The target is a putative bacterial peptidase of the S26 family.

Target sequence: MLWCCRRRRRWEVQGRSMMPTLSPGDQVLIDPRAYRLTTPQVGDIVLARHPFQSQLYLIKRIQSVDDNSYFLIGDNAPESTDSRVFHAVPLDCIVGKVTSFF

Starting minibinder sequence: QKIFSKSEAREILKEMFAAFNIINKYGGFAIPEPPEGGMSLNEIKEWYENMRSYLESYLDSKSPEARRLAKEALAALEKVYKKYLQ

In silico complex, binder last:
């Protein structure tokens, strides 16, 4: 769905992987242009495309950065499927930065 | 060409994602907020078809739990389809 990736859009959090920071049902505002002039940083919460299943999106925190490779992790690590399973993702999997919570 | 309002589309997407996320024990995929002009039936069907294809890929999984959850999720997703998209 290209329209959901081109503008600032609200996305709803599903699952418990970002608790306590984000809870199921929370709304987040995604800025898809946040990394136009800068690169993602450790600690940023991002919307990422699943690296192996296109058109599916995850909200995770960047734990580490190595070149063009971003290790994603849920704040609720025991209940998160993240880069520990699917490895670090390239920049083109990072759709945008979470800038606001509601 | 049928258009669902923003609020109607939000409700349909939430029900579809609730069904879809049955297969993800620890967390779900995020749901985009529909645009102000709403969504067409075809746009929502595109999400449905992607979810269905993903779930169907697990029907031949070597994990019995993955097969069970995929069948459960597909059944739930089909109910949403019959309710809104048929």
């Amino acid at each position: 769905m290209l329209w959901c990736c081109r503008r600032r859009r609200r996305w709803e959090v599903q699952g418990r992987s970002m608790m306590p920071t984000l809870s199921p049902g929370d709304q987040v505002l995604i800025d898809p242009r946040a990394y136009r002039l800068t690169t993602p940083q450790v600690g940023d919460i991002v919307l990422a495309r699943h690296p192996f299943q296109s058109q599916l999106y995850l909200i995770k925190r960047i734990q580490s950065v190595d070149d063009n490779s971003y290790f994603l992790i849920g704040d609720n690590a025991p209940e998160s499927t993240d880069s520990r399973v699917f490895h670090a993702v390239p920049l083109d999997c990072i759709v945008g930065k979470v800038t606001s919570f509601f | 060409q049928k258009i669902f309002s923003k609020s109607e589309a939000r409700e349909i997407l939430k029900e579809m994602f609730a069904a879809f996320n049955i297969i993800n024990k620890y967390g779900g995929f995020a749901i985009p907020e529909p645009p102000e002009g709403g969504m067409s039936l075809n746009e929502i069907k595109e999400w449905y078809e992607n979810m269905r294809s993903y779930l169907e890929s697990y029907l031949d999984s070597k994990s019995p739990e993955a097969r069970r959850l995929a069948k459960e999720a597909l059944a739930a997703l089909e109910k949403v389809y019959k309710k809104y998209l048929q």

All structures and binding outcomes described here are predicted rather than measured.

The first variant has leucine in place of Tyr54, a residue of the binder's second helix that rests against the target's Gln53 and Leu56. This mutant is predicted to bind less avidly than the starting design, which remains the running best. No reliable bound arrangement emerges, perhaps because leucine cannot cover the surface that the aromatic ring does.

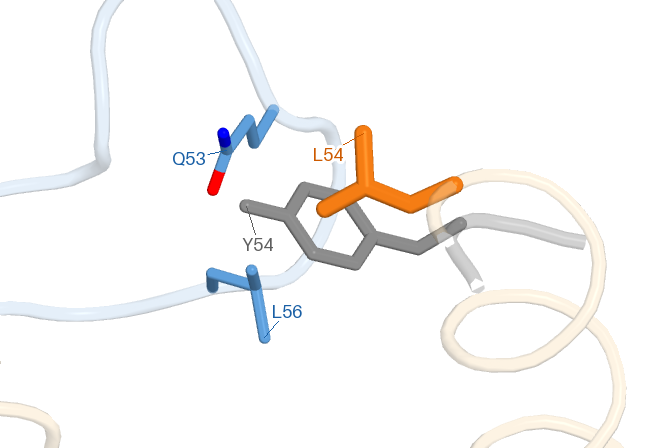
Leucine in place of Tyr54 near target Gln53 and Leu56, with the old side chain gray, the new one orange and target residues blue. Here and below, any dashes link polar atoms that lie close in one sampled model; the discussion ignores those that don't recur across predictions.

In the same helix, the binder receives leucine in place of Glu46, which touches the target's Met1. No net effect on binding is predicted, and the substitution is set aside. Leu46 makes no lasting contact and binder Trp47 also leaves Met1, suggesting that this end of the target contributes little.

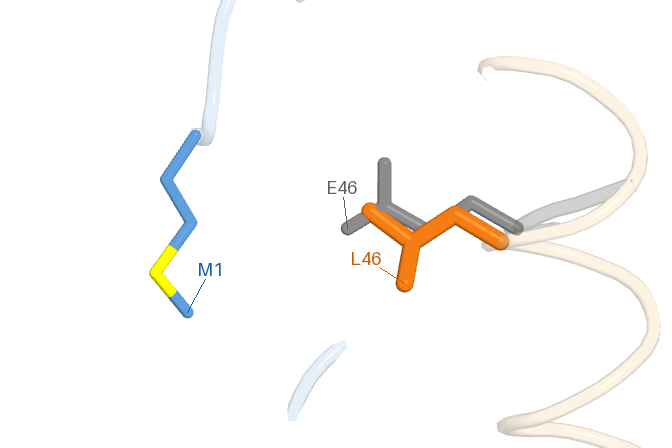
Leucine in place of Glu46, with target Met1.

Isoleucine in place of Glu46 alters the same contact with target Met1. For this binder, the substitution is modelled as binding-neutral, so glutamate stays. Like leucine, isoleucine finds no steady partner, and its hydrophobic surface apparently goes unused.

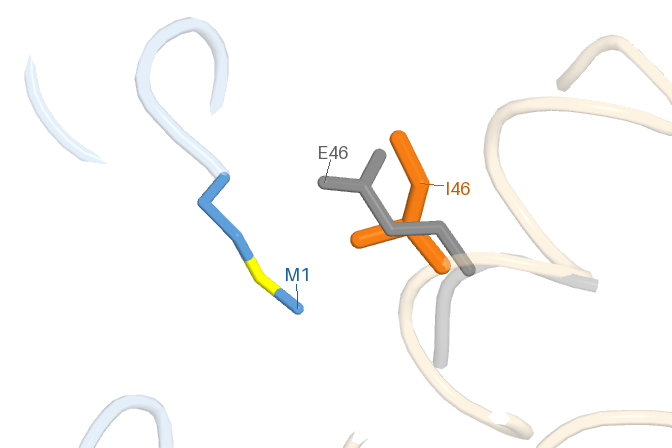
Isoleucine in place of Glu46, with target Met1.

The next variant carries threonine in place of Tyr26, a loop residue lying against the target's Glu79. The predicted verdict is beneficial, and it becomes the running best. Thr26 contacts target Glu79 and Ser80, hydrogen-bonds to Thr81 through both side chain and backbone, and bonds to Lys60 through its backbone. Binder Gly27 and Gly28 gain backbone hydrogen bonds to target Lys60 and Ile59 respectively, while binder Trp47 reaches target Trp11. A smaller residue probably lets the loop settle closer.

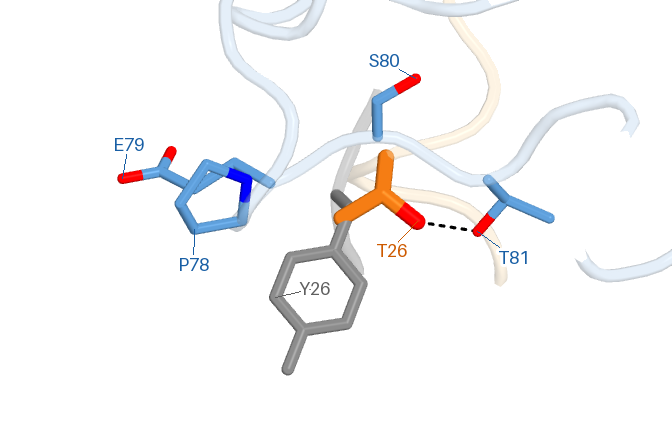
Threonine in place of Tyr26, with target Pro78, Glu79, Ser80 and Thr81.

Further along the loop comes phenylalanine in place of Gly28, whose backbone pairs with that of target Ile59. It amounts to a large downgrade in predicted binding and is dropped. The complex cannot be modelled with confidence; the loop may have no room for a ring here, or may need a conformation that favors glycine.

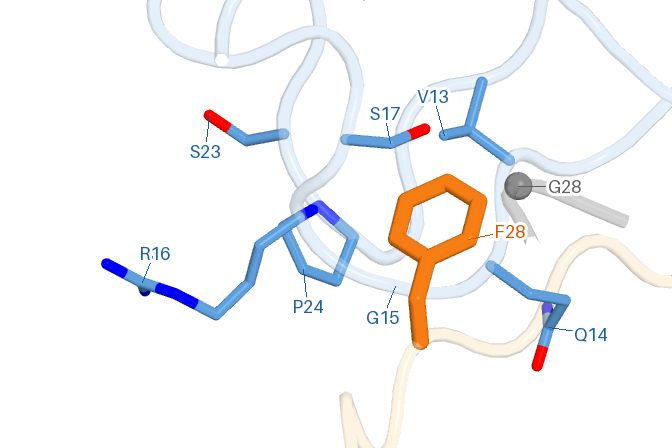
Phenylalanine in place of Gly28, laid onto the earlier design's pose, with target Val13 to Ser17, Ser23 and Pro24.

Asparagine in place of Thr26 changes the residue that engages target Lys60, Glu79, Ser80 and Thr81. The swap is expected to leave a weaker binder, so threonine stays. Asparagine keeps the packing and the backbone pairing with Thr81, but loses the side-chain bond to Thr81 and the backbone bond to Lys60, possibly because its longer side chain shifts the loop.

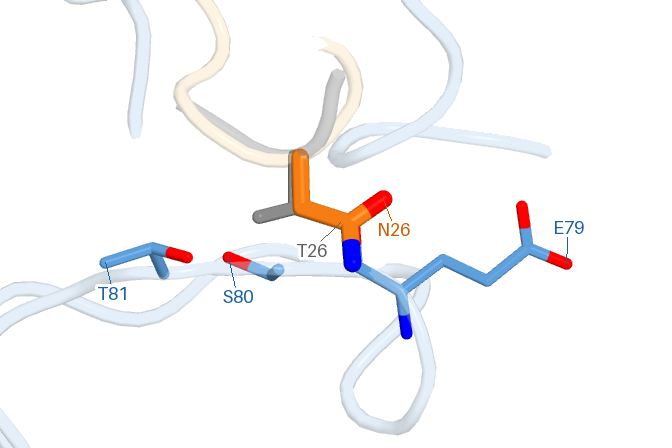
Asparagine in place of Thr26, with target Glu79, Ser80 and Thr81.

Just beyond the binder's strand, a variant has tyrosine in place of Glu33, which lies against target Arg10 and pairs with its backbone. The mutant is predicted to bind less avidly than the running best and is not kept. Tyrosine preserves those contacts, touches target Trp11 and hydrogen-bonds to target Gln27. However, binder Thr26 loses its packing against target Glu79 and Ser80, and the salt bridge to target Glu12 passes from binder Lys14 to the binder's own Arg10. The local gains may come at the cost of fit elsewhere.

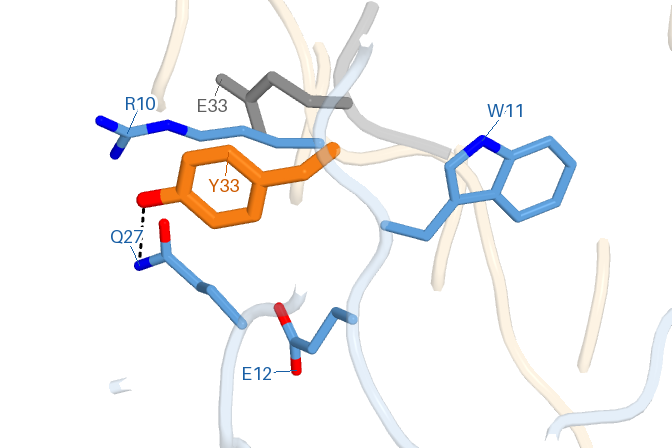
Tyrosine in place of Glu33, with target Arg10, Trp11, Glu12 and Gln27.

Within the strand, the binder receives histidine in place of Ile31, which pairs with the backbone of target Glu12 and leans on Gln14. Severe impairment of binding is predicted, and the variant is discarded. It has no dependable bound position, suggesting that a rigid, polar ring suits this site poorly.

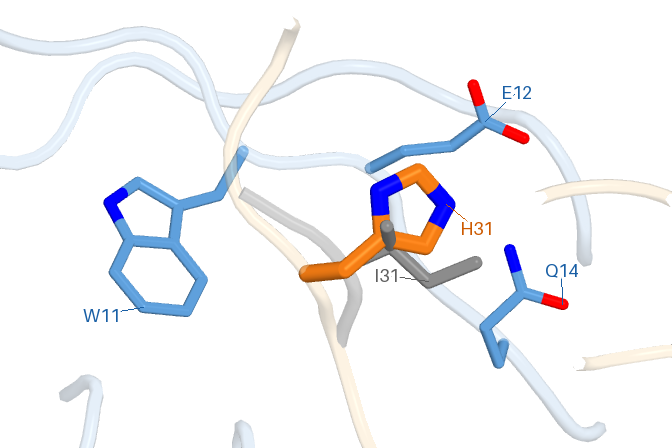
Histidine in place of Ile31, with target Trp11, Glu12 and Gln14.

Methionine in place of Ile31 alters the same contacts with target Glu12 and Gln14. For this binder, it is predicted to help binding and joins the running best. Met31 keeps those contacts and adds packing against Glu12, while binder Phe17 meets target Gln14 and binder Lys14 gives up its salt bridge. A flexible, unbranched hydrophobic chain plausibly lies better along the target's strand.

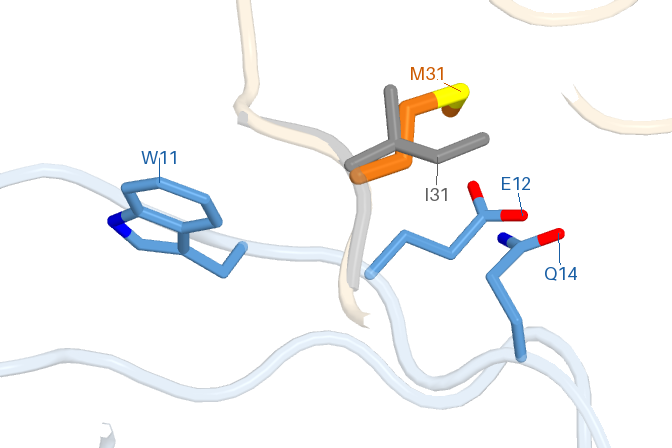
Methionine in place of Ile31, with target Trp11, Glu12 and Gln14.

In the first helix, serine in place of Phe17 removes the ring that now touches target Gln14. The computed verdict is strongly detrimental, so phenylalanine stays. No trustworthy complex is obtained. The ring may support the binder's own fold as well as cover Gln14, and a small polar residue would do neither well.

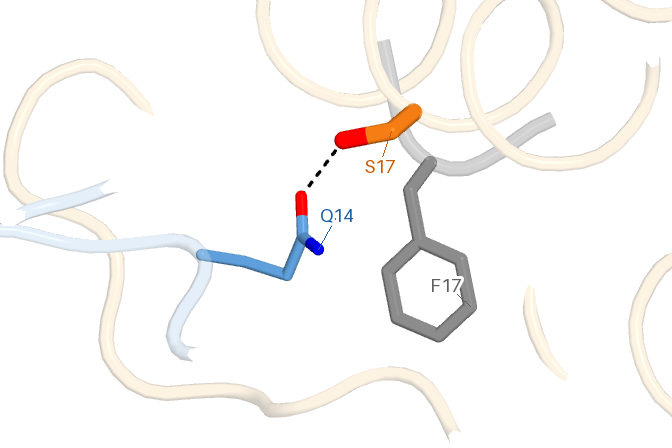
Serine in place of Phe17, with target Gln14.

The next variant has proline in place of Lys25, a loop residue that only grazes target Gly15 and Arg16. This is a predicted downgrade to binding and is not retained. Proline just brushes Arg16, and binder Phe29 loses its backbone pairing with target Gln14, so proline's restricted backbone may distort the loop downstream.

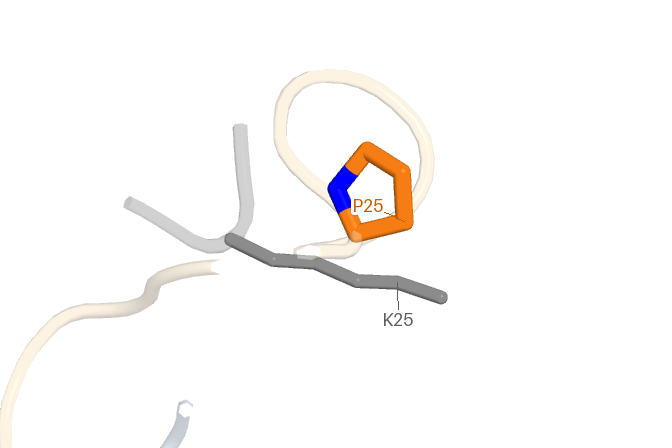
Proline in place of Lys25, with no target residue close enough to be drawn.

Alanine in place of Asn50 shortens a second-helix residue that sits against target Gln55. The swap is expected to give a stronger binder and is carried forward. Ala50 touches both Gln55 and Leu56 of the target, and binder Trp47 also reaches Leu56. A small, helix-favoring side chain probably allows a closer approach.

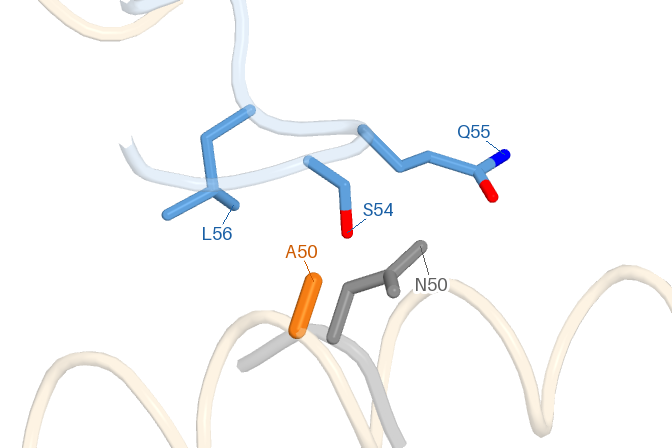
Alanine in place of Asn50, with target Ser54, Gln55 and Leu56.

Back in the loop, alanine in place of Thr26 removes the hydroxyl that bonds to target Thr81. The mutant is predicted to bind about as well as the running best, which keeps threonine. Alanine loses that bond and the contact with target Glu79, yet retains Ser80 and the backbone bonds to Lys60 and Thr81. Taken with tyrosine and asparagine, this suggests that compactness and backbone placement matter more than the hydroxyl.

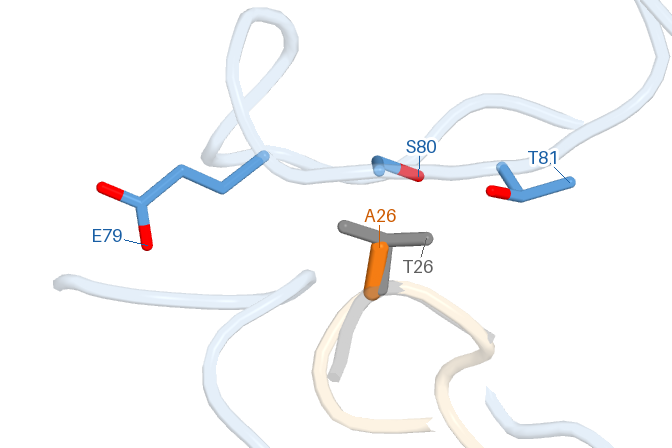
Alanine in place of Thr26, with target Glu79, Ser80 and Thr81.

The binder next receives leucine in place of Ile23, a first-helix residue with no persistent target contact. Enhanced binding is predicted, making this the running best. Leucine has no steady contact either, so the interface does not explain the gain.

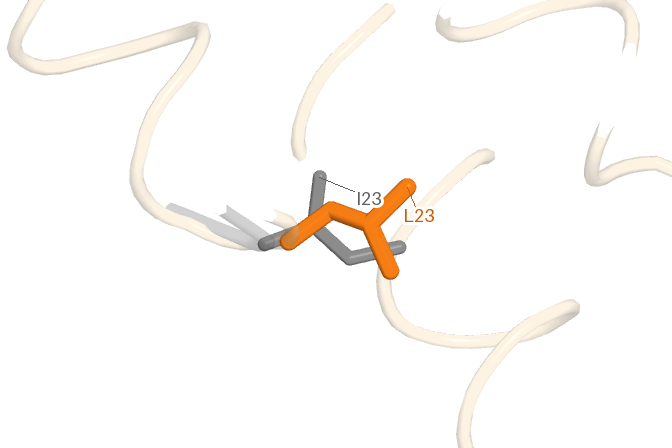
Leucine in place of Ile23, with no target residue near enough to be shown.

Threonine in place of Ser53 adds a methyl group where the second helix skims target Gln53. The substitution is modelled as binding-neutral and is left out. The contact stays marginal, as might be expected at the rim of the interface.

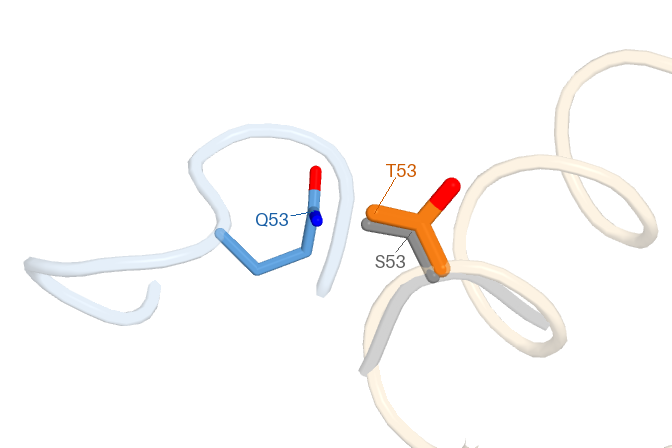
Threonine in place of Ser53, with target Gln53.

Another variant has histidine in place of Met31, the strand residue lying along target Glu12 and Gln14. The predicted verdict is detrimental, and methionine stays. Histidine keeps these contacts and adds a hydrogen bond to Gln14, but binder Ala30 and Trp47 lose target Trp11. Binder Glu33 gains a bond to target Gln27 while nearing the like-charged Glu12. The lost packing and charge repulsion probably outweigh the new polar contacts.

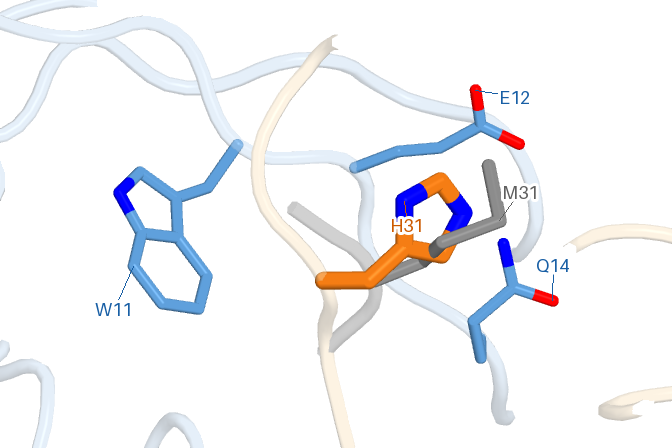
Histidine in place of Met31, with target Trp11, Glu12 and Gln14.

Isoleucine in place of Tyr54 removes a ring that now rests on target His50 and Leu56. It counts as a downgrade in predicted binding and is dropped. Isoleucine touches target Gln53 and Leu56 but not His50, and Gln53 trades its contact with binder Ala50 for a hydrogen bond to binder Ser53. As with leucine, an aliphatic chain seems a poor stand-in for the ring.

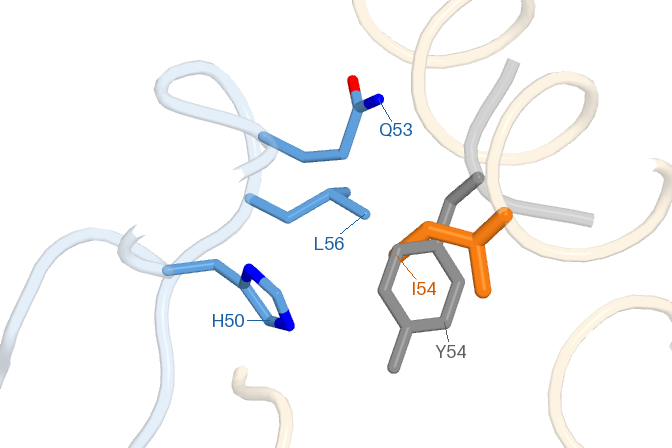
Isoleucine in place of Tyr54, with target His50, Gln53 and Leu56.

Tryptophan in place of Ala30 enlarges a strand residue that touches target Trp11 and Ile59 and pairs with the backbone of Tyr57. The swap is expected to leave a far weaker binder and is rejected. No credible bound structure results, most likely because the indole cannot fit where a methyl group sits.

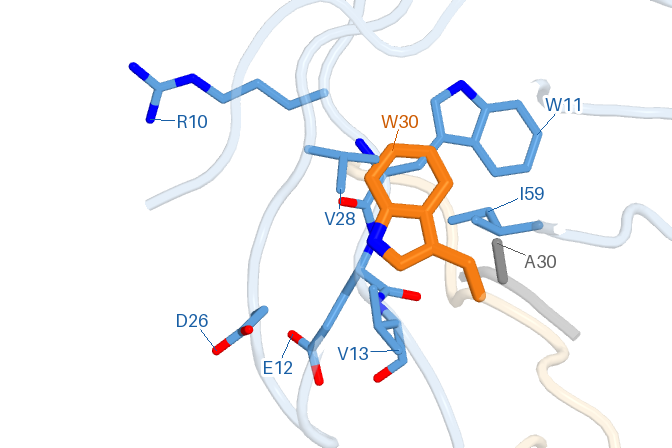
Tryptophan in place of Ala30, laid onto the earlier design's pose, with target Arg10 to Val13, Asp26, Val28 and Ile59.

The best design overall combines leucine in place of Ile23, threonine in place of Tyr26, methionine in place of Ile31 and alanine in place of Asn50. It is predicted to bind far better than the start, with a confidently modelled interface.

Final sequence: QKIFSKSEAREILKEMFAAFNILNKTGGFAMPEPPEGGMSLNEIKEWYEAMRSYLESYLDSKSPEARRLAKEALAALEKVYKKYLQ

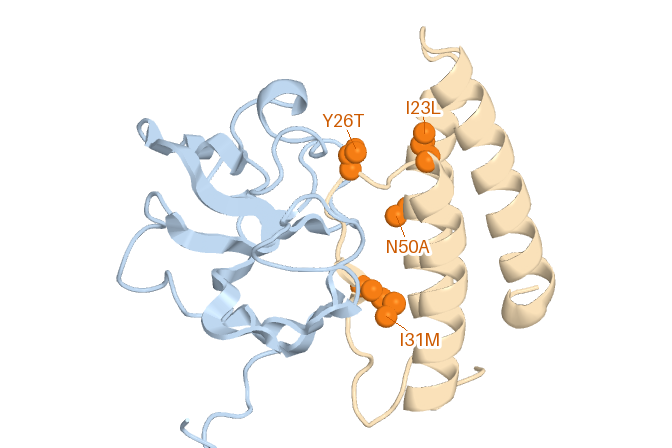
The whole final complex, with the target pale blue, the binder pale orange and side chains that differ from the start as orange spheres.

Against this target, the predictions favor a binder whose residues 26 to 33 form backbone hydrogen bonds with target Arg10, Glu12, Gln14, Tyr57, Ile59, Lys60 and Thr81. That segment does best with compact threonine or alanine at 26, glycine at 28, alanine at 30, flexible methionine at 31 and glutamate rather than tyrosine at 33. Around it, aromatic binder residues supply packing: Phe17 against target Gln14, and Phe20, Phe29, Trp47 and Tyr54 around target Leu56. Alanine is preferred at binder position 50 and leucine at 23, whereas 46 and 53 are indifferent to the substitutions tried. The predictions disfavor bulk at 28 or 30, proline at 25, histidine at 31 and loss of the ring at 17 or 54, and they do not reward an added hydrogen bond that comes with lost packing elsewhere.